User: This nanobody faces a mixed surface. Leucines and isoleucines want greasy cover, but asparagines, arginines, lysines and a glutamate crowd around them, and burying any of those without a partner is costly. The target is ribonuclease P subunit p25 from Anthozoa, possibly one domain of it.
Target sequence: MENYTRLNSRPVVEDPKEPWDIYVGNGSKVKAVISKALKILEESGEKVVLIGFGPTLNKTITCVEIIKRKKQDLHQNNKLFYKKMEDTWVPNQEGLDRLTVTRNVPAIKIVLSKTPLDENEPG
Starting nanobody, numbered straight along the chain: QVQLQESGGGLVQAGGSLRLSCVASGRTSSDDLMVWFRQAPGKERKFVAAIFRRFTLAAESVKGRFTISRDNAKNTVHLQMNSLKPEDTAVYYCHSFDLKSDDEYWGKGTQVTVSS

Folding the sequences together gives this model.
């Protein structure tokens, strides 16, 4: 895509969001993610779910490792799946049309729970 | 372009072990996300284990029994499967994803059958 600039990127299918979900984005701060996760667990929450996409996989895994060191006896289920994304590209020069390209982006969903987890549950 | 070749599948009794290998040919790097998936007959393909740089991740159903590792010198990813159960019966697929370019590749799969 040397003659194009990516205008935006959006999922083909939007997933429903739950109160225990924490989406880890490029701008997310590790300390803030950890604090939010611990708050959810301490305020009568049974579980917290950390969700990372593409470049945030490292940050998400790192956050989970730190949370587990700070709160003992958490059960962990991990799911890796691919989310279909739609990118819109605009040309850098006149005479060319916009392009829409689909791609798969790896996503991780890590459930941390005070109680044992059923691996057959959807992540 | 990358090509992935799985090997090491076969028939094994419950409680046994197998070591799967995935050899990558072509350009690879330690920055690739390498994943093992499995698909039982009539079921969706499910995540088994992943390795990315120094981090590893495993599905809860295989935690403590399966270990993923990478030999960068040989461009090979391994899945050591211990304490195998009939529920582990599936075709195991190797998958490579370059997080920078979004290029992805799949192997053709290797059959693992665990008898009781």
């Amino acid at each position: 895509m040397e003659n194009y600039t990516r205008l935006n990127s959006r999922p083909v299918v939007e997933d429903p969001k739950e109160p225990w979900d924490i989406y880890v984005g490029n701008g997310s701060k590790v300390k803030a993610v950890i604090s939010k996760a611990l708050k959810i667990l301490e305020e009568s929450g049974e579980k917290v779910v950390l969700i990372g996409f593409g470049p945030t996989l490292n940050k998400t895994i790192t956050c989970v490792e730190i949370i587990k060191r700070k709160k003992q006896d958490l059960h962990q289920n991990n799911k890796l799946f691919y989310k279909k994304m739609e990118d819109t590209w605009v040309p850098n020069q006149e005479g060319l049309d916009r392009l829409t390209v689909t791609r798969n982006v790896p996503a991780i969903k890590i459930v941390l729970s005070k109680t044992p987890l059923d691996e057959n549950e959807p992540g | 372009q990358v090509q992935l070749q799985e090997s090491g599948g076969g028939l094994v009794q419950a409680g046994g072990s197998l070591r799967l290998s995935c050899v990558a040919s072509g350009r690879t790097s330690s920055d690739d996300l390498m994943v093992w998936f499995r698909q039982a007959p009539g079921k969706e393909r499910k995540f088994v284990a992943a390795i990315f740089r120094r981090f590893t991740l495993a599905a809860e159903s295989v935690k403590g029994r399966f270990t993923i590792s990478r030999d960068n010198a040989k461009n090979t990813v391994h899945l050591q499967m211990n304490s195998l159960k009939p529920e582990d019966t599936a075709v195991y697929y190797c998958h490579s994803f370059d997080l920078k370019s979004d290029d992805e590749y799949w192997g053709k799969g290797t059959q693992v059958t665990v008898s009781s």
What holds them together at the outset?

Advisor: In the model, the binder's CDR2 lies over the target's Asn58, Ile61 and Asn78, while CDR3 reaches Arg103, Asn104 and Pro106. Every effect I describe rests on how a structure prediction model rates the interface; the structures are computed too, and nothing has been measured. The starting design is the baseline.

User: Which direction does binding move with leucine 57 to lysine in CDR2 and aspartate 102 to tryptophan in CDR3?

Advisor: Downward, by prediction. Leu57 rests against the target's Asn78, and Asp102 forms a salt bridge with its Arg103. The variant's pose is too uncertain to show what replaces them. A likely cost is the acid's charge, which tryptophan cannot supply to Arg103. The baseline stays.

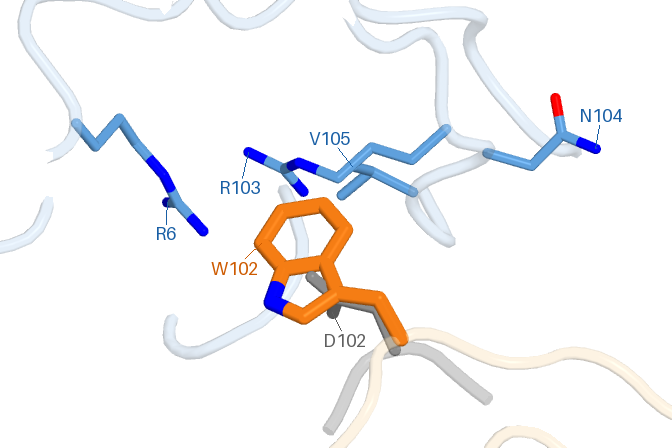
Aspartate 102 to tryptophan, laid onto the baseline's pose, near target residues Arg6, Arg103, Asn104 and Val105; old side chain gray, new one orange, target blue. Throughout, dashed lines are the polar contacts of just the one model drawn; the description keeps to bonds found in a majority of the models.

User: Say we engineer phenylalanine 52 to leucine, phenylalanine 55 to leucine and aspartate 102 to glutamate into the binder. Gain, loss, or no real change in binding?

Advisor: A large gain is predicted, and this variant becomes the baseline. The pose shifts. Phe52 touched the target's Asn58, whereas Leu52 meets Leu57 and Ile61. Residue 55 trades Asn58 and Glu65 for Asn78 and keeps Ile61. Glu102 pairs with Arg6 as well as Arg103 and touches Pro55. The binder's unchanged Arg53 now bonds to Thr62 and Glu65. Smaller greasy side chains may let the loop settle closer, but the three changes can't be separated.

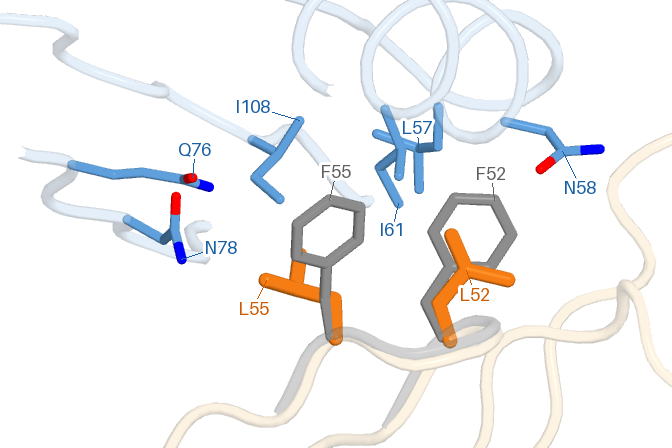
Phenylalanine 55 to leucine and phenylalanine 52 to leucine, with the old binder laid onto the new pose, near target residues Leu57, Asn58, Ile61, Gln76, Asn78 and Ile108.

User: Briefly: valine 35 to leucine in CDR1, with leucine 52 to asparagine and leucine 55 to glutamate in CDR2, and binding?

Advisor: Impairs it, badly, in the prediction. Val35 only grazes the target's Tyr82, but Leu52 covers Leu57 and Ile61, and Leu55 covers Ile61 and Asn78. No reliable pose shows the replacements. Putting polar and charged groups against isoleucine and leucine probably hurts. The baseline is unchanged.

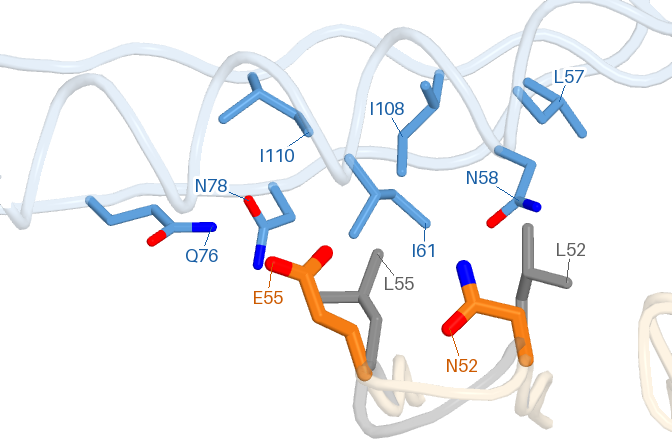
Leucine 55 to glutamate and leucine 52 to asparagine, laid onto the baseline's pose, near target residues Leu57, Asn58, Ile61, Gln76, Asn78, Ile108 and Ile110.

User: Does combining leucine 52 to valine, histidine 95 to isoleucine and glutamate 102 to methionine impair binding of this binder to the target?

Advisor: Yes, binding is predicted to be impaired. Val52 keeps the target's Ile61 but loses Leu57. His95 had only a slight contact with Tyr82, and Ile95 has no steady one. Met102 gains Gly54, Val105 and Pro106 beside Pro55, yet gives up the salt bridges to Arg6 and Arg103. That lost charge pairing may outweigh the added greasy contact. We keep the baseline.

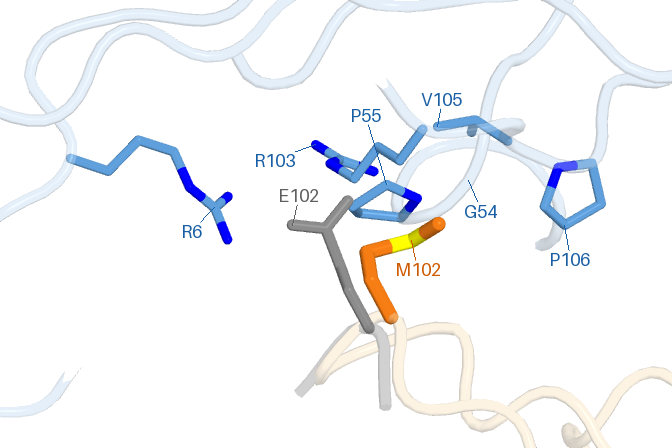
Glutamate 102 to methionine near target residues Arg6, Gly54, Pro55, Arg103, Val105 and Pro106.

User: Which direction does binding move with leucine 33 to threonine and valine 35 to serine in CDR1, plus leucine 55 to isoleucine in CDR2?

Advisor: Sharply downward, the model suggests. In the baseline, Leu33 sits against the target's Pro106, Val35 lightly meets Tyr82, and Leu55 covers Ile61 and Asn78. The variant's contacts can't be read with any confidence. Threonine and serine offer less greasy surface, a plausible part of the loss; isoleucine's share is unknown. The baseline holds.

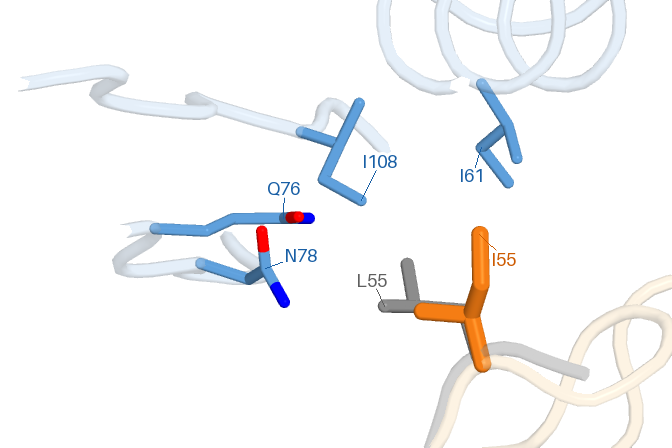
Leucine 55 to isoleucine, laid onto the baseline's pose, near target residues Ile61, Gln76, Asn78 and Ile108.

User: Say we engineer aspartate 31 to isoleucine, leucine 52 to tyrosine and leucine 57 to isoleucine into the binder. Gain, loss, or no real change?

Advisor: Loss, and a large one by prediction. Asp31, in CDR1, lies at the edge of the target's Asn58. Leu52 meets Leu57 and Ile61, while the binder's Leu57 lies along Asn78, Lys79 and Leu80. The new arrangement is unresolved. Tyrosine may be too bulky for the space leucine fills, though any of the three could be at fault. The baseline remains.

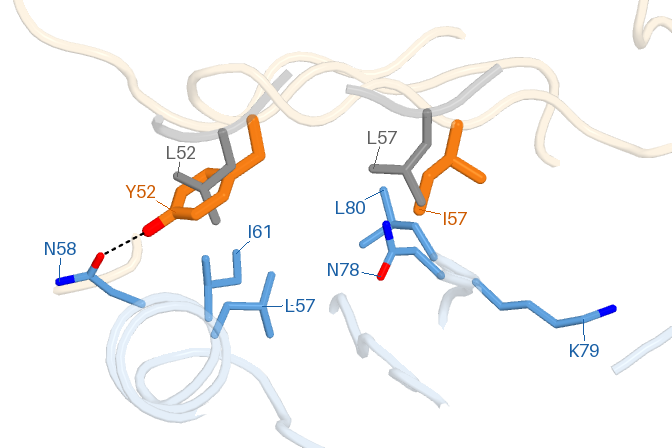
Leucine 57 to isoleucine and leucine 52 to tyrosine near target residues Leu57, Asn58, Ile61, Asn78, Lys79 and Leu80.

User: Briefly: leucine 33 to tryptophan, leucine 55 to histidine and leucine 57 to phenylalanine, and binding?

Advisor: Impairs it, on the prediction. Yet the contacts look richer. Trp33 leaves the target's Pro106 for Leu57, Leu80 and Ile108. His55 keeps Ile61 and hydrogen-bonds to Glu65 and Gln76. Phe57 keeps its strand contacts and adds Ile108 and Ile110. These contacts don't explain the drop; they only warn that more touching need not go with stronger predicted binding. No change to the baseline.

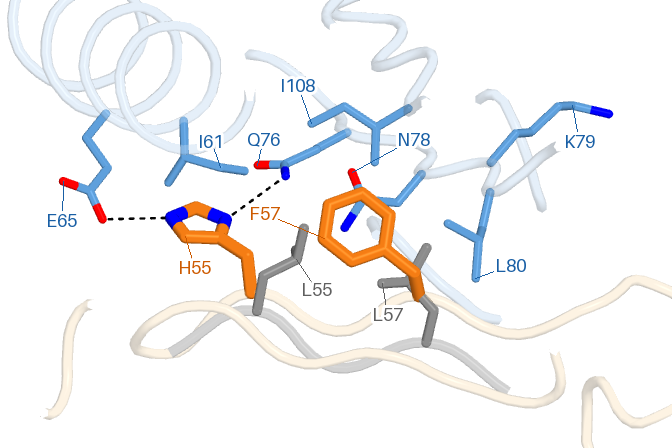
Leucine 57 to phenylalanine and leucine 55 to histidine near target residues Ile61, Glu65, Gln76, Asn78, Lys79, Leu80 and Ile108.

User: Do alanine 50 to valine and arginine 53 to lysine in CDR2, with leucine 99 to proline in CDR3, impair binding of this binder to the target?

Advisor: Yes, binding is expected to be severely impaired. Ala50 makes slight contact with the target's Leu80. Arg53 bonds to Asn58 and Thr62 and forms a salt bridge with Glu65; Leu99 covers Leu57 and Asn58. The model can't place the variant dependably. Proline's rigidity could disturb CDR3, but the blame can't be divided. The baseline carries on.

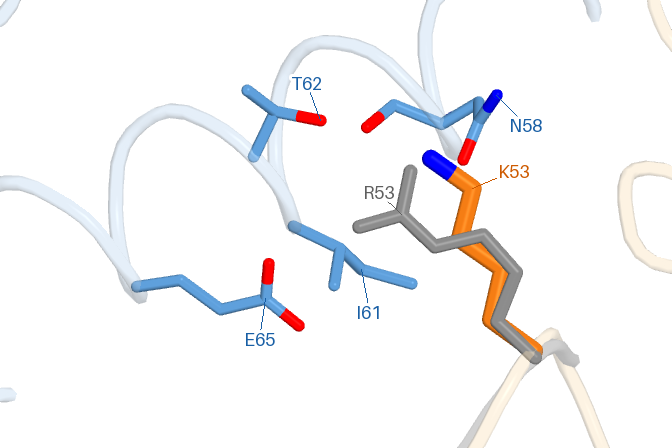
Arginine 53 to lysine, laid onto the baseline's pose, near target residues Asn58, Ile61, Thr62 and Glu65.

User: Which direction does binding move with arginine 53 to lysine, leucine 55 to valine and glutamate 104 to tyrosine?

Advisor: Downward, as modelled, and the pose shifts. Lys53 merely skims the target's Asn58, losing Thr62 and Glu65. Val55 keeps Ile61 but drops Asn78. In CDR3, Tyr104 settles on Asn104, which Glu104 only brushed. Lysine is still positive, so charge alone does not seem to replace what arginine does here. The baseline stands.

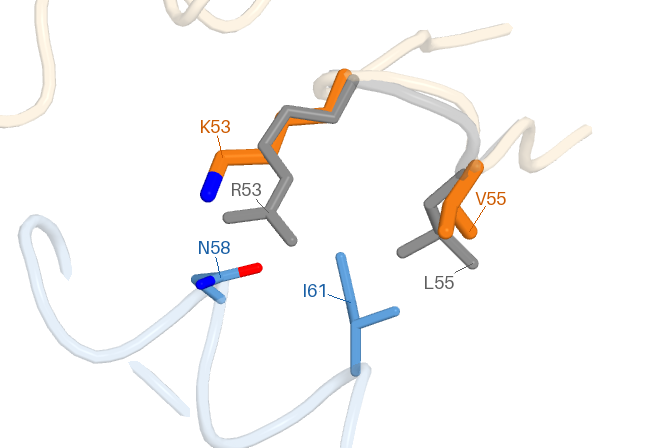
Leucine 55 to valine and arginine 53 to lysine, with the old binder laid onto the new pose, near target residues Asn58 and Ile61.

User: Say we engineer leucine 33 to tyrosine and leucine 52 to tyrosine into the binder. Gain, loss, or no real change in binding?

Advisor: Loss, predicted to be large. Leu33 leans on the target's Pro106, and Leu52 on Leu57 and Ile61. What the tyrosines would touch is unclear. Two larger, partly polar side chains may crowd a site that leucines fit, but the pair was not split. We stay with the baseline.

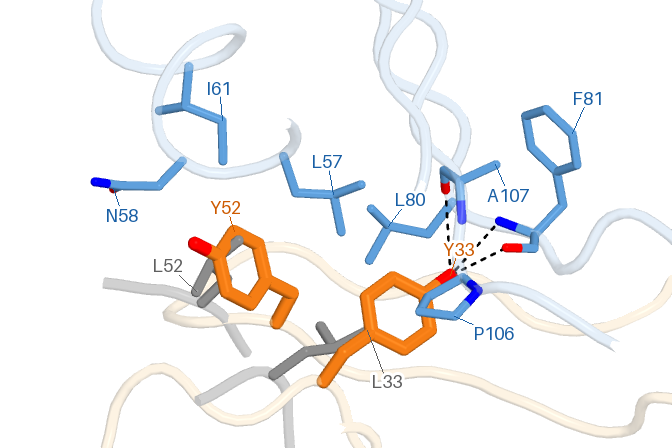
Leucine 33 to tyrosine and leucine 52 to tyrosine near target residues Leu57, Asn58, Ile61, Leu80, Phe81, Pro106 and Ala107.

User: Briefly: leucine 57 to methionine in CDR2 and leucine 99 to threonine in CDR3, and binding?

Advisor: Improves it, plainly, in the prediction, so this variant is the new baseline. Met57 keeps the target's Asn78, Lys79 and Leu80 and adds Ile108. Thr99 still touches Leu57 and now hydrogen-bonds to Asn58. Nearby, the binder's Asp31 backbone and Arg53 side chain also bond to Asn58. Threonine's hydroxyl probably suits polar Asn58 better than leucine does, though methionine may share the credit.

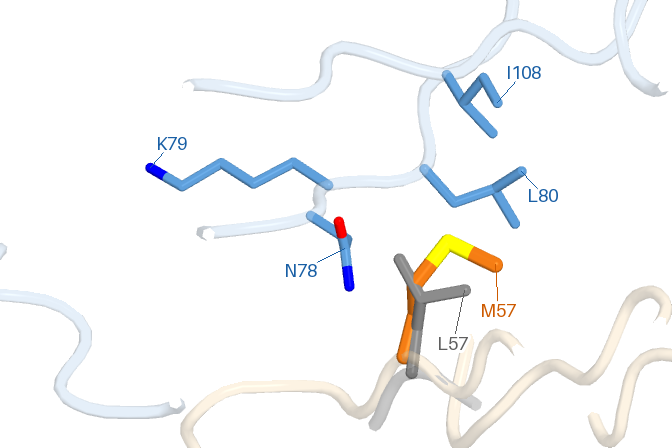
Leucine 57 to methionine near target residues Asn78, Lys79, Leu80 and Ile108.

User: Does combining leucine 55 to alanine, threonine 99 to methionine and glutamate 102 to glycine impair binding of this binder to the target?

Advisor: Yes, the model expects a severe loss. Leu55 now covers the target's Ile61, Asn78 and Ile110; Thr99 bonds to Asn58; Glu102 pairs with Arg6 and Arg103. The variant's own contacts are indeterminate. Alanine and glycine are probably too small to replace the cover and charge they remove. The baseline is kept.

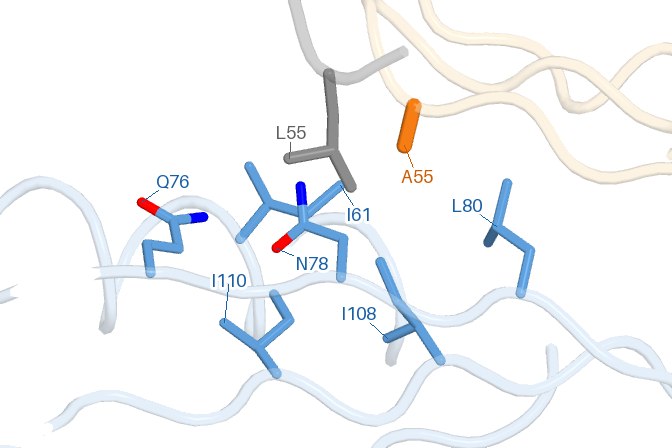
Leucine 55 to alanine near target residues Ile61, Gln76, Asn78, Leu80, Ile108 and Ile110.

User: Which direction does binding move with aspartate 31 to glutamine, glutamate 102 to leucine and glutamate 104 to lysine?

Advisor: Downward, by prediction. Asp31's hold on the target's Asn58 disappears with glutamine. Leu102 still touches Pro55 but loses both arginines. Lys104 gains a hydrogen bond to the backbone of Asn104. Leaving Arg6 and Arg103 without their acidic partner is the likeliest cost. The baseline doesn't move.

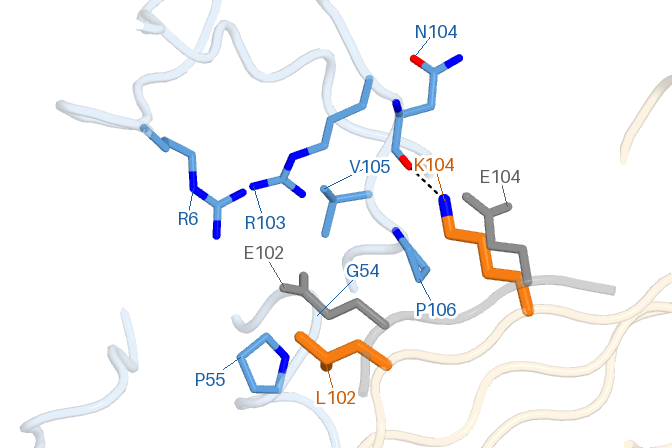
Glutamate 102 to leucine and glutamate 104 to lysine near target residues Arg6, Gly54, Pro55, Arg103, Asn104, Val105 and Pro106.

User: Say we engineer alanine 50 to leucine, arginine 53 to lysine and phenylalanine 97 to threonine into the binder. Gain, loss, or no real change?

Advisor: A large loss, on the model's estimate. Ala50 lies lightly by the target's Leu80. Arg53 bonds to Asn58 and Thr62, pairs with Glu65 and touches Ile61. Phe97, in CDR3, covers Gly54 and Pro106. Their replacements have no dependable placement. Threonine lacks phenylalanine's broad greasy face, one plausible cause among three. The baseline persists.

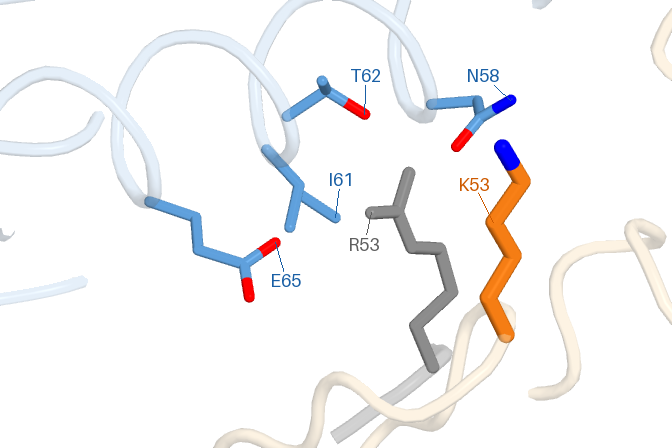
Arginine 53 to lysine near target residues Asn58, Ile61, Thr62 and Glu65.

User: Briefly: aspartate 31 to glutamate and leucine 55 to glutamine, and binding?

Advisor: No real effect is predicted. Glu31 keeps both the backbone hydrogen bond and the contact with the target's Asn58. Gln55 still touches Ile61, gives up Ile110, and hydrogen-bonds to Gln76 and Asn78. Those new polar bonds may offset the lost greasy cover. With no gain, the baseline stays.

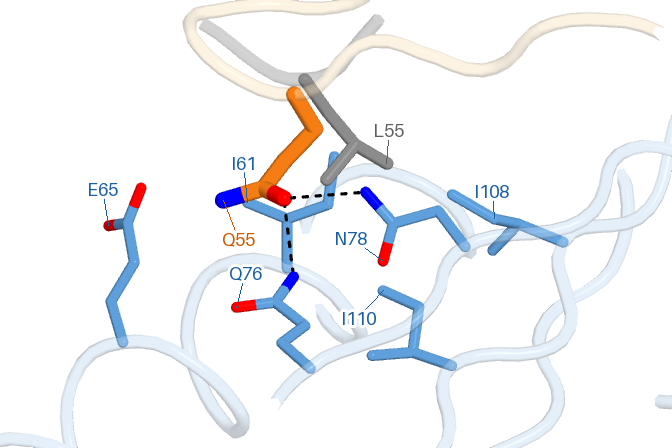
Leucine 55 to glutamine near target residues Ile61, Glu65, Gln76, Asn78, Ile108 and Ile110.

User: Do leucine 33 to methionine, leucine 52 to phenylalanine and threonine 56 to glycine impair binding of this binder to the target?

Advisor: Yes, heavily, according to the prediction. Leu33 touches the target's Pro106, Leu52 covers Leu57 and Ile61, and Thr56 just reaches Asn78. The variant's interface is not resolved. Glycine may loosen CDR2, and phenylalanine is larger than the leucine it replaces; nothing here separates them. The baseline is retained.

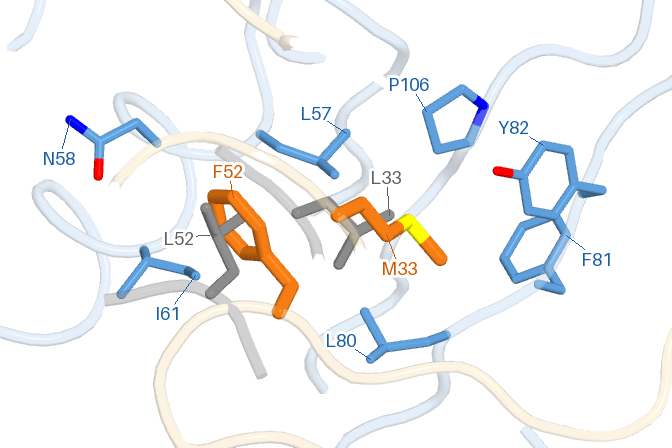
Leucine 52 to phenylalanine and leucine 33 to methionine near target residues Leu57, Asn58, Ile61, Leu80, Phe81, Tyr82 and Pro106.

User: Which direction does binding move with leucine 33 to methionine, arginine 53 to phenylalanine and phenylalanine 97 to leucine?

Advisor: Far downward, in the model's view. Leu33 and Phe97 both cover the target's Pro106, and Arg53 bonds to Asn58, Thr62 and Glu65. The replacements can't be positioned with confidence. Phenylalanine has no charge to offer Glu65, a probable contributor. The baseline remains in place.

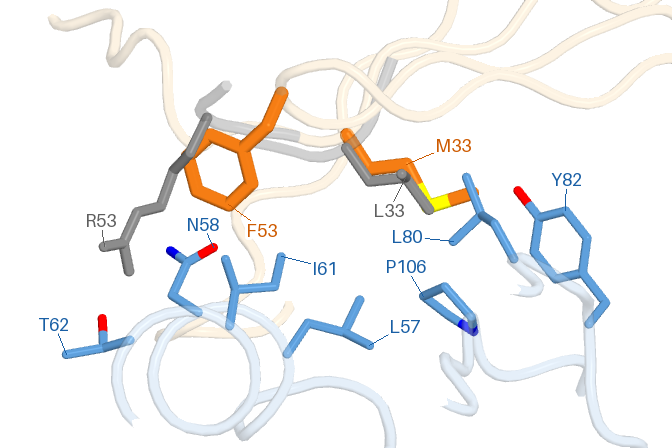
Arginine 53 to phenylalanine and leucine 33 to methionine near target residues Leu57, Asn58, Ile61, Thr62, Leu80, Tyr82 and Pro106.

User: Say we engineer arginine 53 to glutamine and phenylalanine 97 to tyrosine into the binder. Gain, loss, or no real change in binding?

Advisor: No real change is predicted. Gln53 keeps a hydrogen bond to the target's Asn58 but loses Ile61, Thr62 and Glu65. Tyr97 holds Gly54 and Pro106 just as Phe97 did, probably because it is also aromatic. Whether tyrosine offsets a cost at 53 can't be told. The baseline is not replaced.

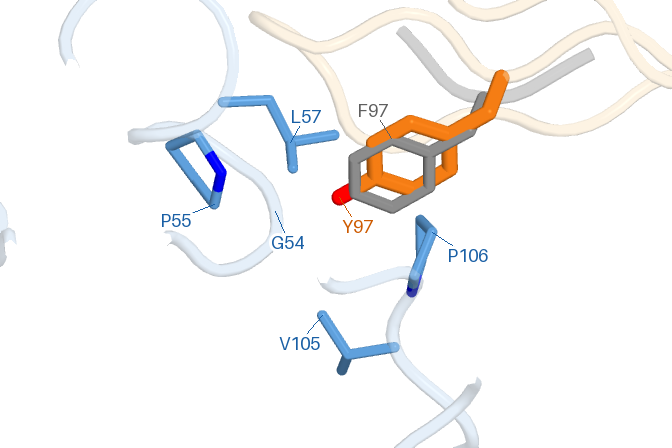
Phenylalanine 97 to tyrosine near target residues Gly54, Pro55, Leu57, Val105 and Pro106.

User: So which design finishes on top?

Advisor: The one carrying leucine 52, leucine 55, methionine 57, threonine 99 and glutamate 102, predicted to bind far better than the start.
Final nanobody: QVQLQESGGGLVQAGGSLRLSCVASGRTSSDDLMVWFRQAPGKERKFVAAILRRLTMAAESVKGRFTISRDNAKNTVHLQMNSLKPEDTAVYYCHSFDTKSEDEYWGKGTQVTVSS

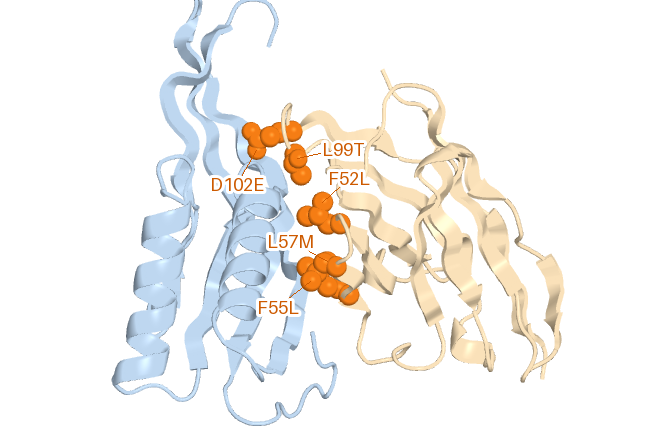
The whole final complex, target pale blue and binder pale orange, with the side chains that differ from the start as orange spheres.

User: What does this target want from a binder?

Advisor: The predictions favor a greasy CDR2 center with charged and polar contacts around it. Because changes always came in groups, each lesson is provisional.

At 52, leucine suits the target's Leu57 and Ile61; asparagine, valine, tyrosine and phenylalanine all came with losses. At 55, leucine works and glutamine held level, while glutamate, isoleucine, histidine, valine and alanine sat in weaker variants. At 57, the long, flexible methionine is favored along the 78 to 80 strand, over lysine, isoleucine or phenylalanine.

Around that center, keep an acid at 102 for Arg6 and Arg103, since every uncharged substitute accompanied a loss. Keep an acid at 31 beside Asn58. Arginine at 53 is the safer choice: lysine and phenylalanine fared poorly, though glutamine held level. Threonine at 99 can bond to Asn58; proline and methionine there went with large losses.

Keep an aromatic at 97 against Gly54 and Pro106, and leucine at 33, where no replacement helped. Valine 35 and alanine 50 are best left alone. Above all, avoid stripping out the charge partners, and don't assume that a bulkier side chain with more contacts will raise the predicted binding.